Engineer: The target is an MmcQ-like protein.

Target sequence: MDIEQVRDYCLQLPGVTEDAPYGPQMVVFRIEGKIFLHLPLEYADPRISIKLPPEEGQELRERYEAVSAAYHLNKRHWNDVLIENRFSEEQIKSWILESYRLVLNGLPKRLREKYSGA

Starting minibinder: NLSEREDLTEEQLREERQDRFAEESMAVFMAIMRALEAAGASPEELKEFNEEYQPAFDKALEEI

Folding the sequences together gives this model.
Amino acid sequence: MDIEQVRDYCLQLPGVTEDAPYGPQMVVFRIEGKIFLHLPLEYADPRISIKLPPEEGQELRERYEAVSAAYHLNKRHWNDVLIENRFSEEQIKSWILESYRLVLNGLPKRLREKYSGA
Amino acid sequence: NLSEREDLTEEQLREERQDRFAEESMAVFMAIMRALEAAGASPEELKEFNEEYQPAFDKALEEI
Repeated sequence: MDIEQVRDYCLQLPGVTEDAPYGPQMVVFRIEGKIFLHLPLEYADPRISIKLPPEEGQELRERYEAVSAAYHLNKRHWNDVLIENRFSEEQIKSWILESYRLVLNGLPKRLREKYSGA
Repeated sequence: NLSEREDLTEEQLREERQDRFAEESMAVFMAIMRALEAAGASPEELKEFNEEYQPAFDKALEEI
């Protein structure tokens, strides 16, 4: 999966916005203002940072060299995933969707209810 | 607004504070990286700064 495919998939998810709060070299994707995916644009080996349950993130990091604790984020929850030629498109989309849902479920009840079908 | 989140545990509230801190720190870090690059810092110098920043960030995050 490449950078443009990640971007296109994120924007298909309900309520998702894209912005570049850190300058032009990184874009982020948000649900109700909360980031669920960081997409740096300048790595030679493309990657994403996604939020996962701590036990799941740890299991993935133990199983896959292409998964590591996120460098600039809370390493308990955030994982860097190398996306080019390491995993199926379906697997990467599943992790993106999981990160989106994890962040969505942390929103105030009134905001969560706007997305009850997501 | 965290005060409106009655259904969240103390751990979930701490995690929200940590994520907010990380976002704010990332903005400052990237602004410094851009300033260093504009001042002529090499890729190696930028990498060295990044590597020095990381332990300080990790320590500060744990104190939240």

Analyst: All structures and binding effects here are computed, not measured.

Engineer: What does p.Asp7Tyr/p.Glu16His/p.Glu23Ile/p.Met30Trp do to the binder?

Analyst: It is predicted to bind much more weakly. Originally, Asp7 forms a salt bridge with target Arg112, while Glu23 and Met30 rest against target Ile35 and Tyr22. The variant has no reliable pose, so no single swap can be blamed.

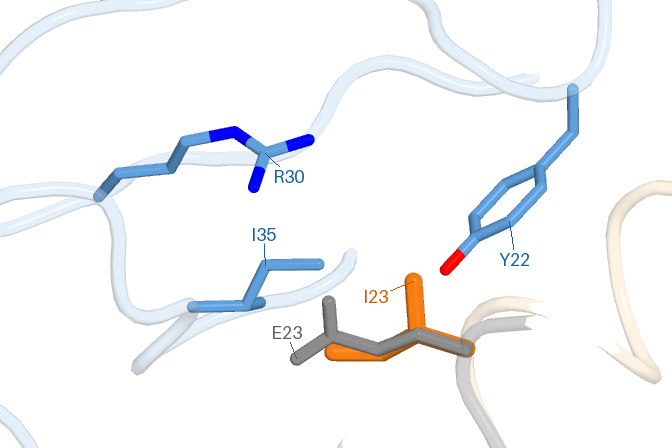
The p.Glu23Ile swap near target Tyr22, Arg30 and Ile35, with the old side chain gray, the new orange and target residues blue. Each close-up shows one of several predicted models, with close polar atoms joined by dashes; only those that persist from model to model count as bonds in the text.

Engineer: And p.Leu8Gln/p.Phe57Asp?

Analyst: Computed binding drops sharply. Leu8 only grazes target Gly106, but Phe57, on the second helix, lies against target His72 and Leu73. Neither replacement holds a contact. A small, charged aspartate probably cannot cover that patch as the ring does.

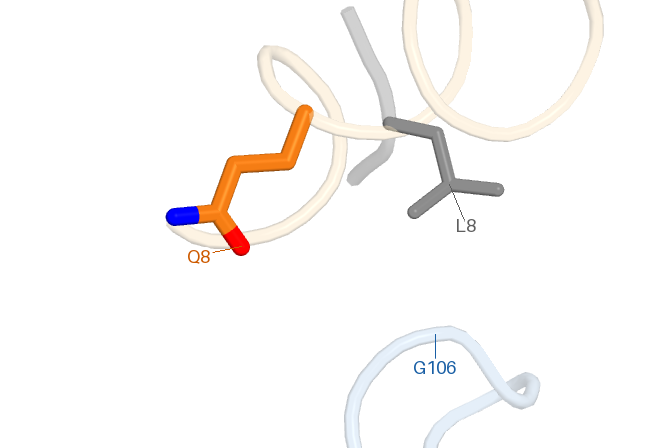
The p.Leu8Gln swap near target Gly106.

Engineer: What about p.Ala22Leu/p.Phe57Ser?

Analyst: That scores far below the starting design, with no dependable pose. Both original residues touch target Leu73, so leucine may crowd it while serine leaves a gap.

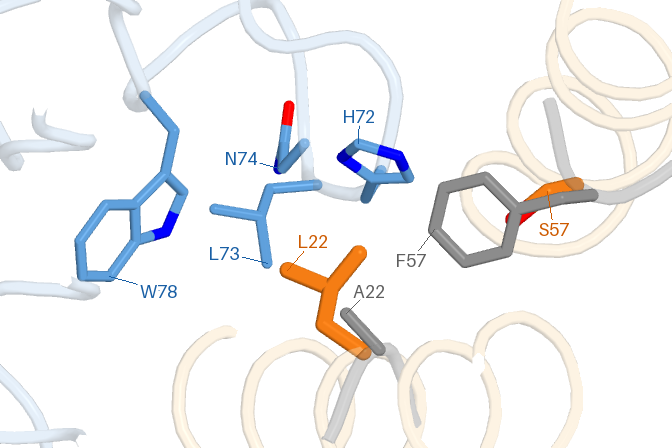
The p.Ala22Leu/p.Phe57Ser swaps near target His72, Leu73, Asn74 and Trp78.

Engineer: How does p.Met30Leu/p.Leu61Glu fare?

Analyst: Computed binding goes down. Binder position 30 still meets target Tyr22, and 61 still meets target Asn74, so the contacts don't explain the decline.

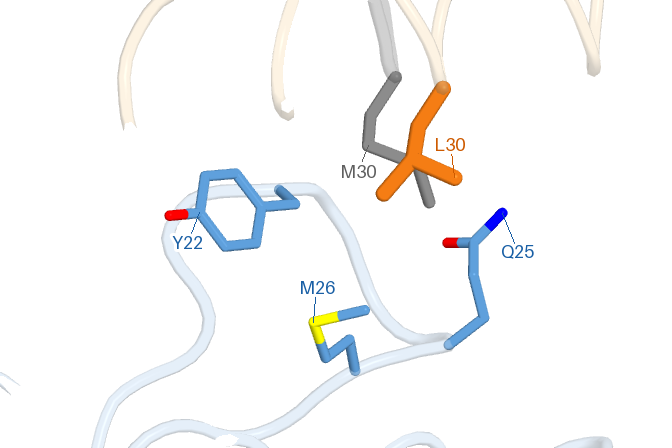
The p.Met30Leu swap near target Tyr22, Gln25 and Met26.

Engineer: Suppose we take p.Arg5His/p.Phe29Leu/p.Met30Glu/p.Leu61Phe?

Analyst: It is predicted to bind more weakly. In the binder's opening loop, His5 loses arginine's contact with target Pro108 and hydrogen bond to the target Gly106 backbone, which may contribute. The other three keep their partners, and Glu30 adds a hydrogen bond to target Gln25.

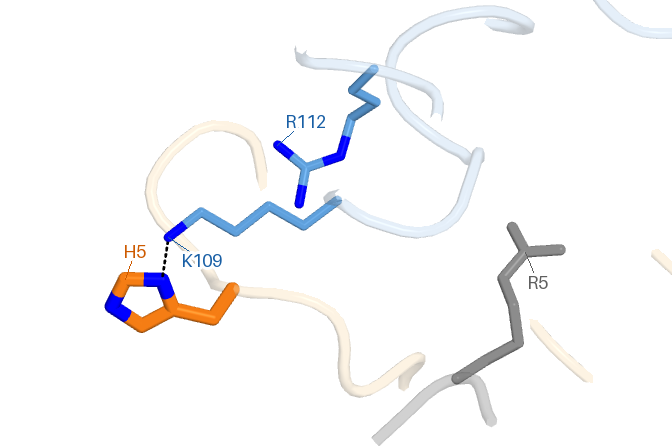
The p.Arg5His swap near target Lys109 and Arg112, with the old binder overlaid on the new pose.

Engineer: And p.Glu16Lys/p.Ala22Asp/p.Met30Asp/p.Phe57Tyr?

Analyst: These are predicted to be very damaging, and the pose is uncertain. Ala22, Met30 and Phe57 all sit against nonpolar parts of the target, where added charge or polarity could be costly.

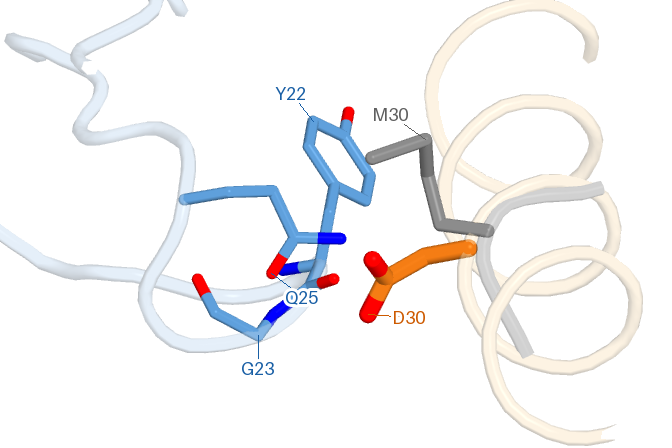
The p.Met30Asp swap near target Tyr22, Gly23 and Gln25, with the variant overlaid on the earlier pose.

Engineer: What happens with p.Asp7Ser/p.Glu15Arg/p.Arg34Lys/p.Leu61Val?

Analyst: Computed binding falls steeply, leaving no trustworthy pose. In the starting binder, Glu15 hydrogen-bonds to target His77, and Arg34 to the target Tyr22 backbone. Arginine at 15 might be repelled by nearby target Arg76.

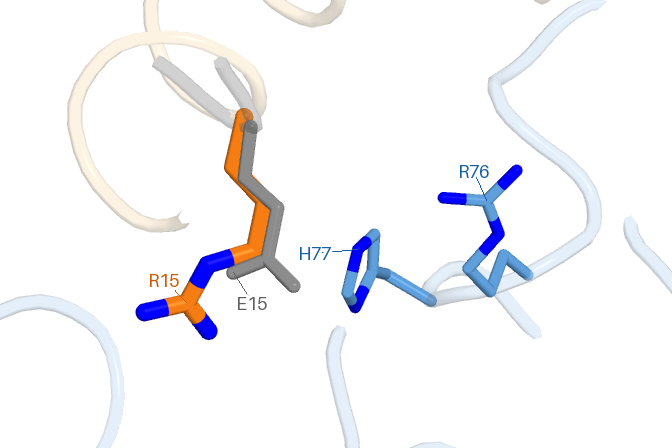
The p.Glu15Arg swap near target Arg76 and His77.

Engineer: How about p.Gln18Met/p.Ala22Ser/p.Glu23Arg/p.Ala27Phe?

Analyst: This scores far below the starting design and cannot be placed reliably. Methionine lacks the amide through which Gln18 bonds to target Asn74, and arginine at 23 would bring like charge near target Arg30. Either could matter.

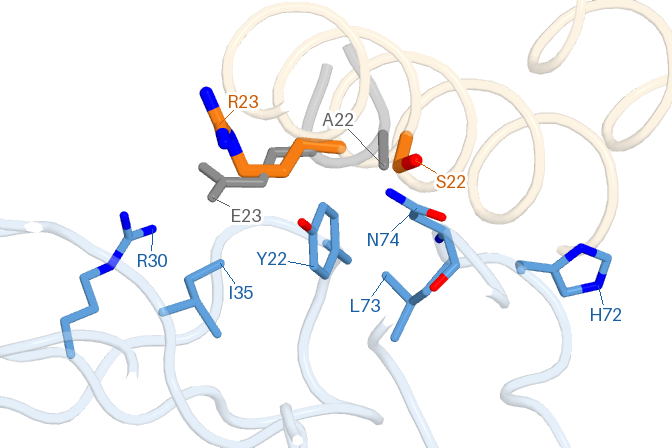
The p.Ala22Ser/p.Glu23Arg swaps near target Tyr22, Arg30, Ile35, His72, Leu73 and Asn74.

Engineer: And p.Arg5Gln/p.Ala22Pro/p.Arg34Lys/p.Phe57Trp?

Analyst: The variant is predicted to bind far more weakly, with its placement unresolved. Proline may distort the first helix where Ala22 meets target Leu73, and tryptophan may be too bulky for Phe57's place.

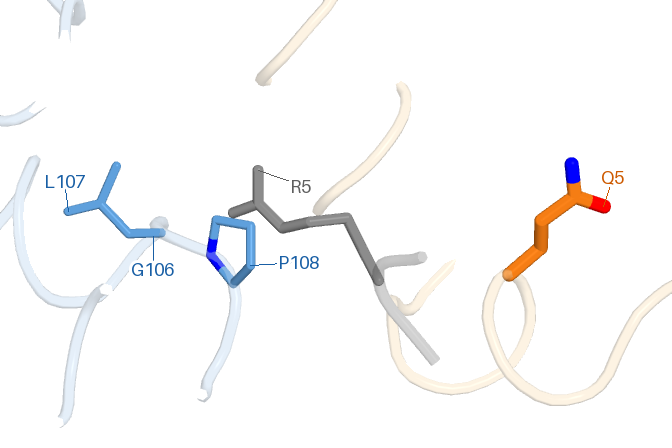
The p.Arg5Gln swap near target Gly106, Leu107 and Pro108, with the variant overlaid on the earlier pose.

Engineer: What does p.Asp19Trp/p.Asp58Tyr give?

Analyst: A large fall in computed binding, and no credible pose. Asp19 pairs with target Lys51 and hydrogen-bonds to target Trp78, while Asp58 pairs with target Lys75. Neutral rings cannot form those salt bridges, a likely reason.

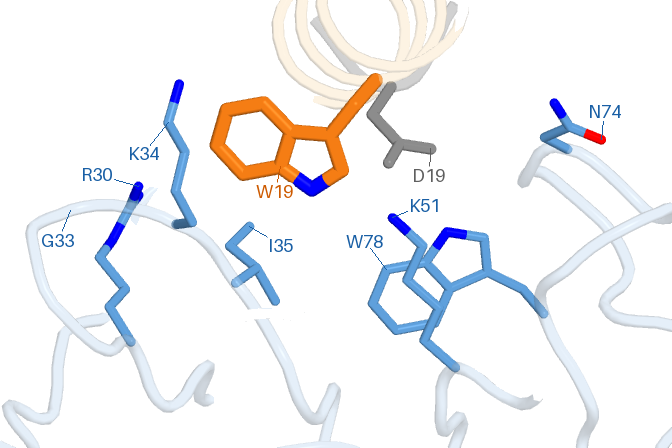
The p.Asp19Trp swap near target Arg30, Gly33, Lys34, Ile35, Lys51, Asn74 and Trp78.

Engineer: What about p.Met30Phe/p.Gln54Glu?

Analyst: It is predicted to bind much more tightly and becomes the current lead. Phe30 keeps methionine's contact with target Tyr22 and also reaches target Gln25 and Met26. Glu54, like glutamine, touches target Tyr71 and hydrogen-bonds to target His72, but adds a salt bridge to target Lys75. Broader packing and charge pairing may both help.

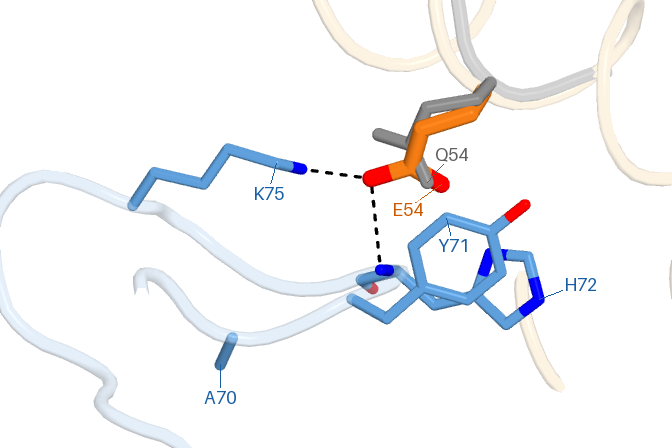
The p.Gln54Glu swap near target Ala70, Tyr71, His72 and Lys75.

Engineer: On that design, p.Tyr53Lys/p.Leu61Phe?

Analyst: It scores far below the current lead. Lys53 loses tyrosine's light touch on target His72. Phe61 extends beyond target Asn74 to His72 and Leu73, but the binder's Ala22 and Phe57 both lose Leu73. The larger ring may displace useful packing.

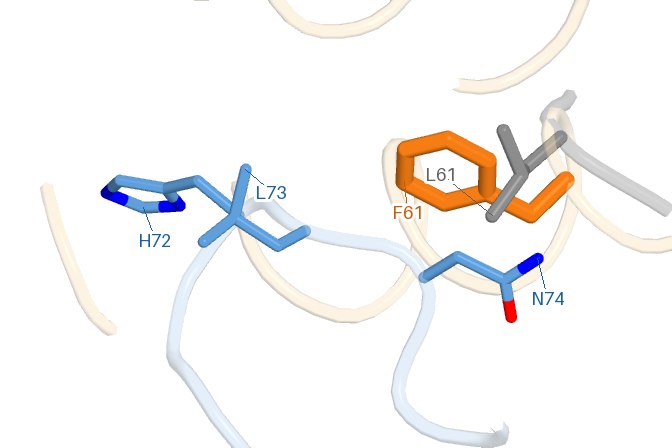
The p.Leu61Phe swap near target His72, Leu73 and Asn74.

Engineer: And p.Leu8Lys/p.Gln18Gly/p.Glu23Gln/p.Asn50Tyr?

Analyst: The set is predicted to be highly damaging. Gly18 loses the hydrogen bond to target Asn74, and glycine tends to loosen helices. Tyr50 stays against target Tyr71 but trades asparagine's bond to target His72 for one to target Tyr43. These losses may add up.

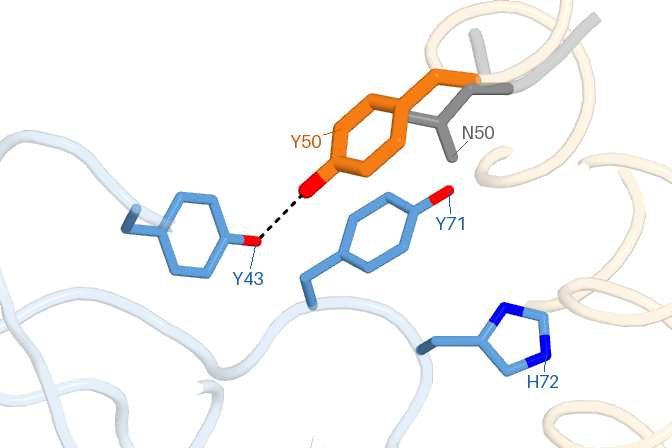
The p.Asn50Tyr swap near target Tyr43, Tyr71 and His72.

Engineer: How does p.Arg20Glu/p.Tyr53Phe/p.Glu54Gln/p.Glu63Lys compare?

Analyst: Computed binding goes down. Glu20 gains a salt bridge with target Lys34, Phe53 settles against target His72, and position 63 stays off the interface. However, Gln54 gives up glutamate's bonds to target His72 and Lys75. That suggests the charge at 54 matters, though it isn't isolated here.

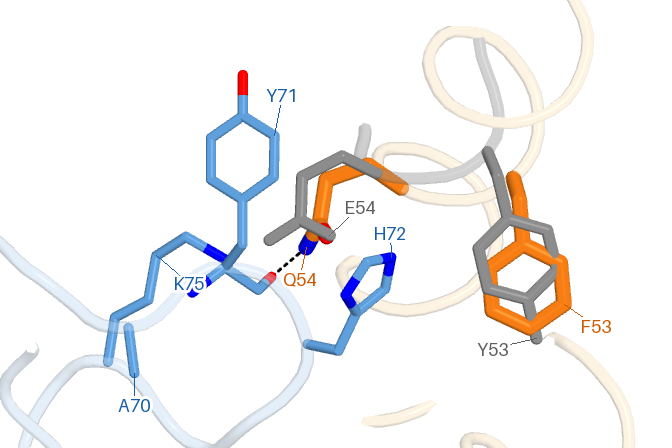
The p.Tyr53Phe/p.Glu54Gln swaps near target Ala70, Tyr71, His72 and Lys75.

Engineer: What comes of p.Glu23Phe/p.Phe57Val?

Analyst: It is predicted to bind much more weakly. Phe23 keeps target Ile35 and adds target His38, Leu73 and Trp78, but Val57 loses Leu73 and only brushes target His72. The added contacts may not repay the lost ring, or removing the acid at 23 may itself hurt.

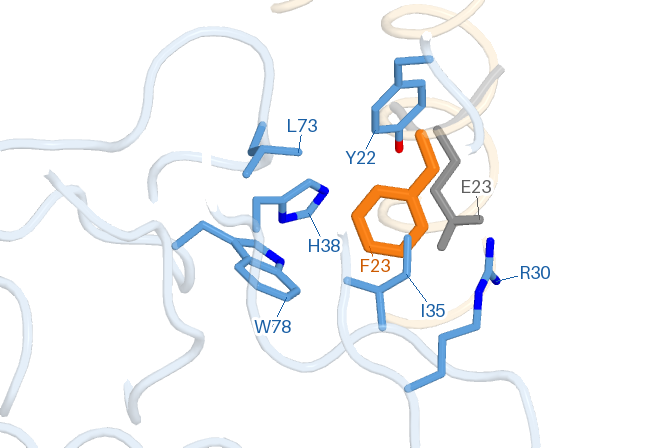
The p.Glu23Phe swap near target Tyr22, Arg30, Ile35, His38, Leu73 and Trp78.

Engineer: And p.Ser3Glu/p.Ala27Ile/p.Phe29Leu/p.Asn50Asp?

Analyst: These are predicted to be advantageous, and all four join the current lead. Position 3 still has no lasting contact. Ile27 stays on target Tyr22, Leu29 on target His72, and Asp50 keeps the hydrogen bonds to target Tyr71 and His72. Isoleucine offers more nonpolar surface, and extra acids may suit this lysine- and arginine-rich face, but no swap earns individual credit.

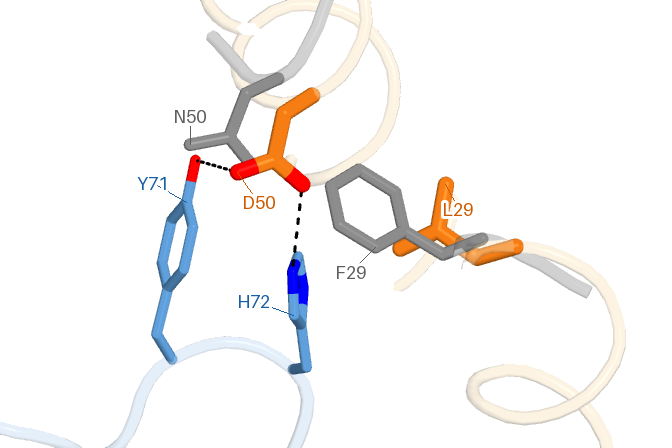
The p.Phe29Leu/p.Asn50Asp swaps near target Tyr71 and His72.

Engineer: What about p.Glu23Arg/p.Met26Leu/p.Arg34Lys/p.Phe57Leu?

Analyst: That scores far below the current lead, without a reliable pose. In the lead, Glu23 pairs with target Arg30, which would probably repel arginine. The binder's Met26 spans target Tyr22, His72 and Leu73, which branched leucine might not manage, and Phe57's ring is gone too.

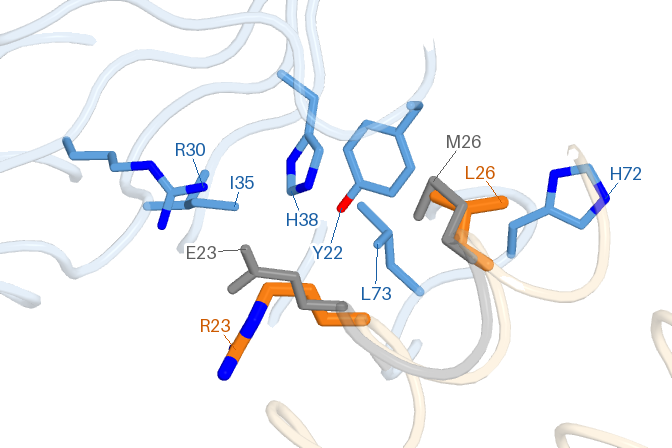
The p.Glu23Arg/p.Met26Leu swaps near target Tyr22, Arg30, Ile35, His38, His72 and Leu73.

Engineer: Which design comes out best overall?

Analyst: The one carrying p.Ser3Glu/p.Ala27Ile/p.Phe29Leu/p.Met30Phe/p.Asn50Asp/p.Gln54Glu. It is predicted to bind much more tightly than the start, with a confidently modelled interface.

Final sequence: NLEEREDLTEEQLREERQDRFAEESMIVLFAIMRALEAAGASPEELKEFDEEYEPAFDKALEEI

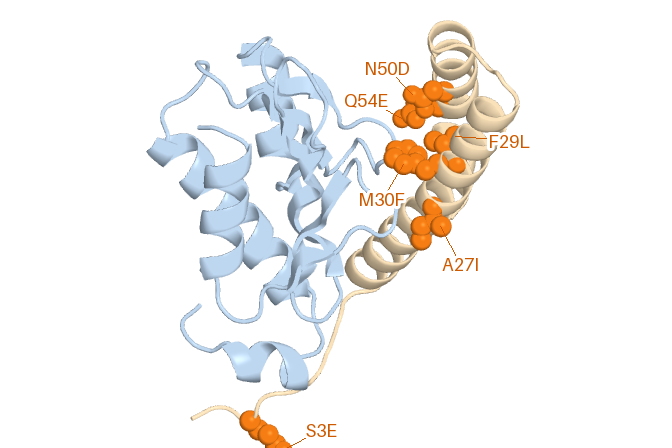
The final complex, with the target pale blue, the binder pale orange and side chains that differ from the start as orange spheres.

Engineer: So what does this target want from a binder?

Analyst: The predictions favor nonpolar packing on two target loops. Binder Ile27 and Phe30 cover target Tyr22; binder Ala22, Leu29 and Phe57 cover target His72 and Leu73; and binder Met26 bridges both loops.

Around that core, they favor acids facing the target's positive charges: binder Glu11 and Glu15 at Arg76, Glu16 at Lys34, Asp19 at Lys51, Glu23 at Arg30, and Glu54 and Asp58 at Lys75. Binder Gln18, Arg34 and Asp50 supply hydrogen bonds.

They argue against neutralizing or reversing those acids, putting charge into the core, or replacing the binder's Ala22, Phe57 or Leu61. Every variant changed at those three positions scores lower, though always alongside other swaps.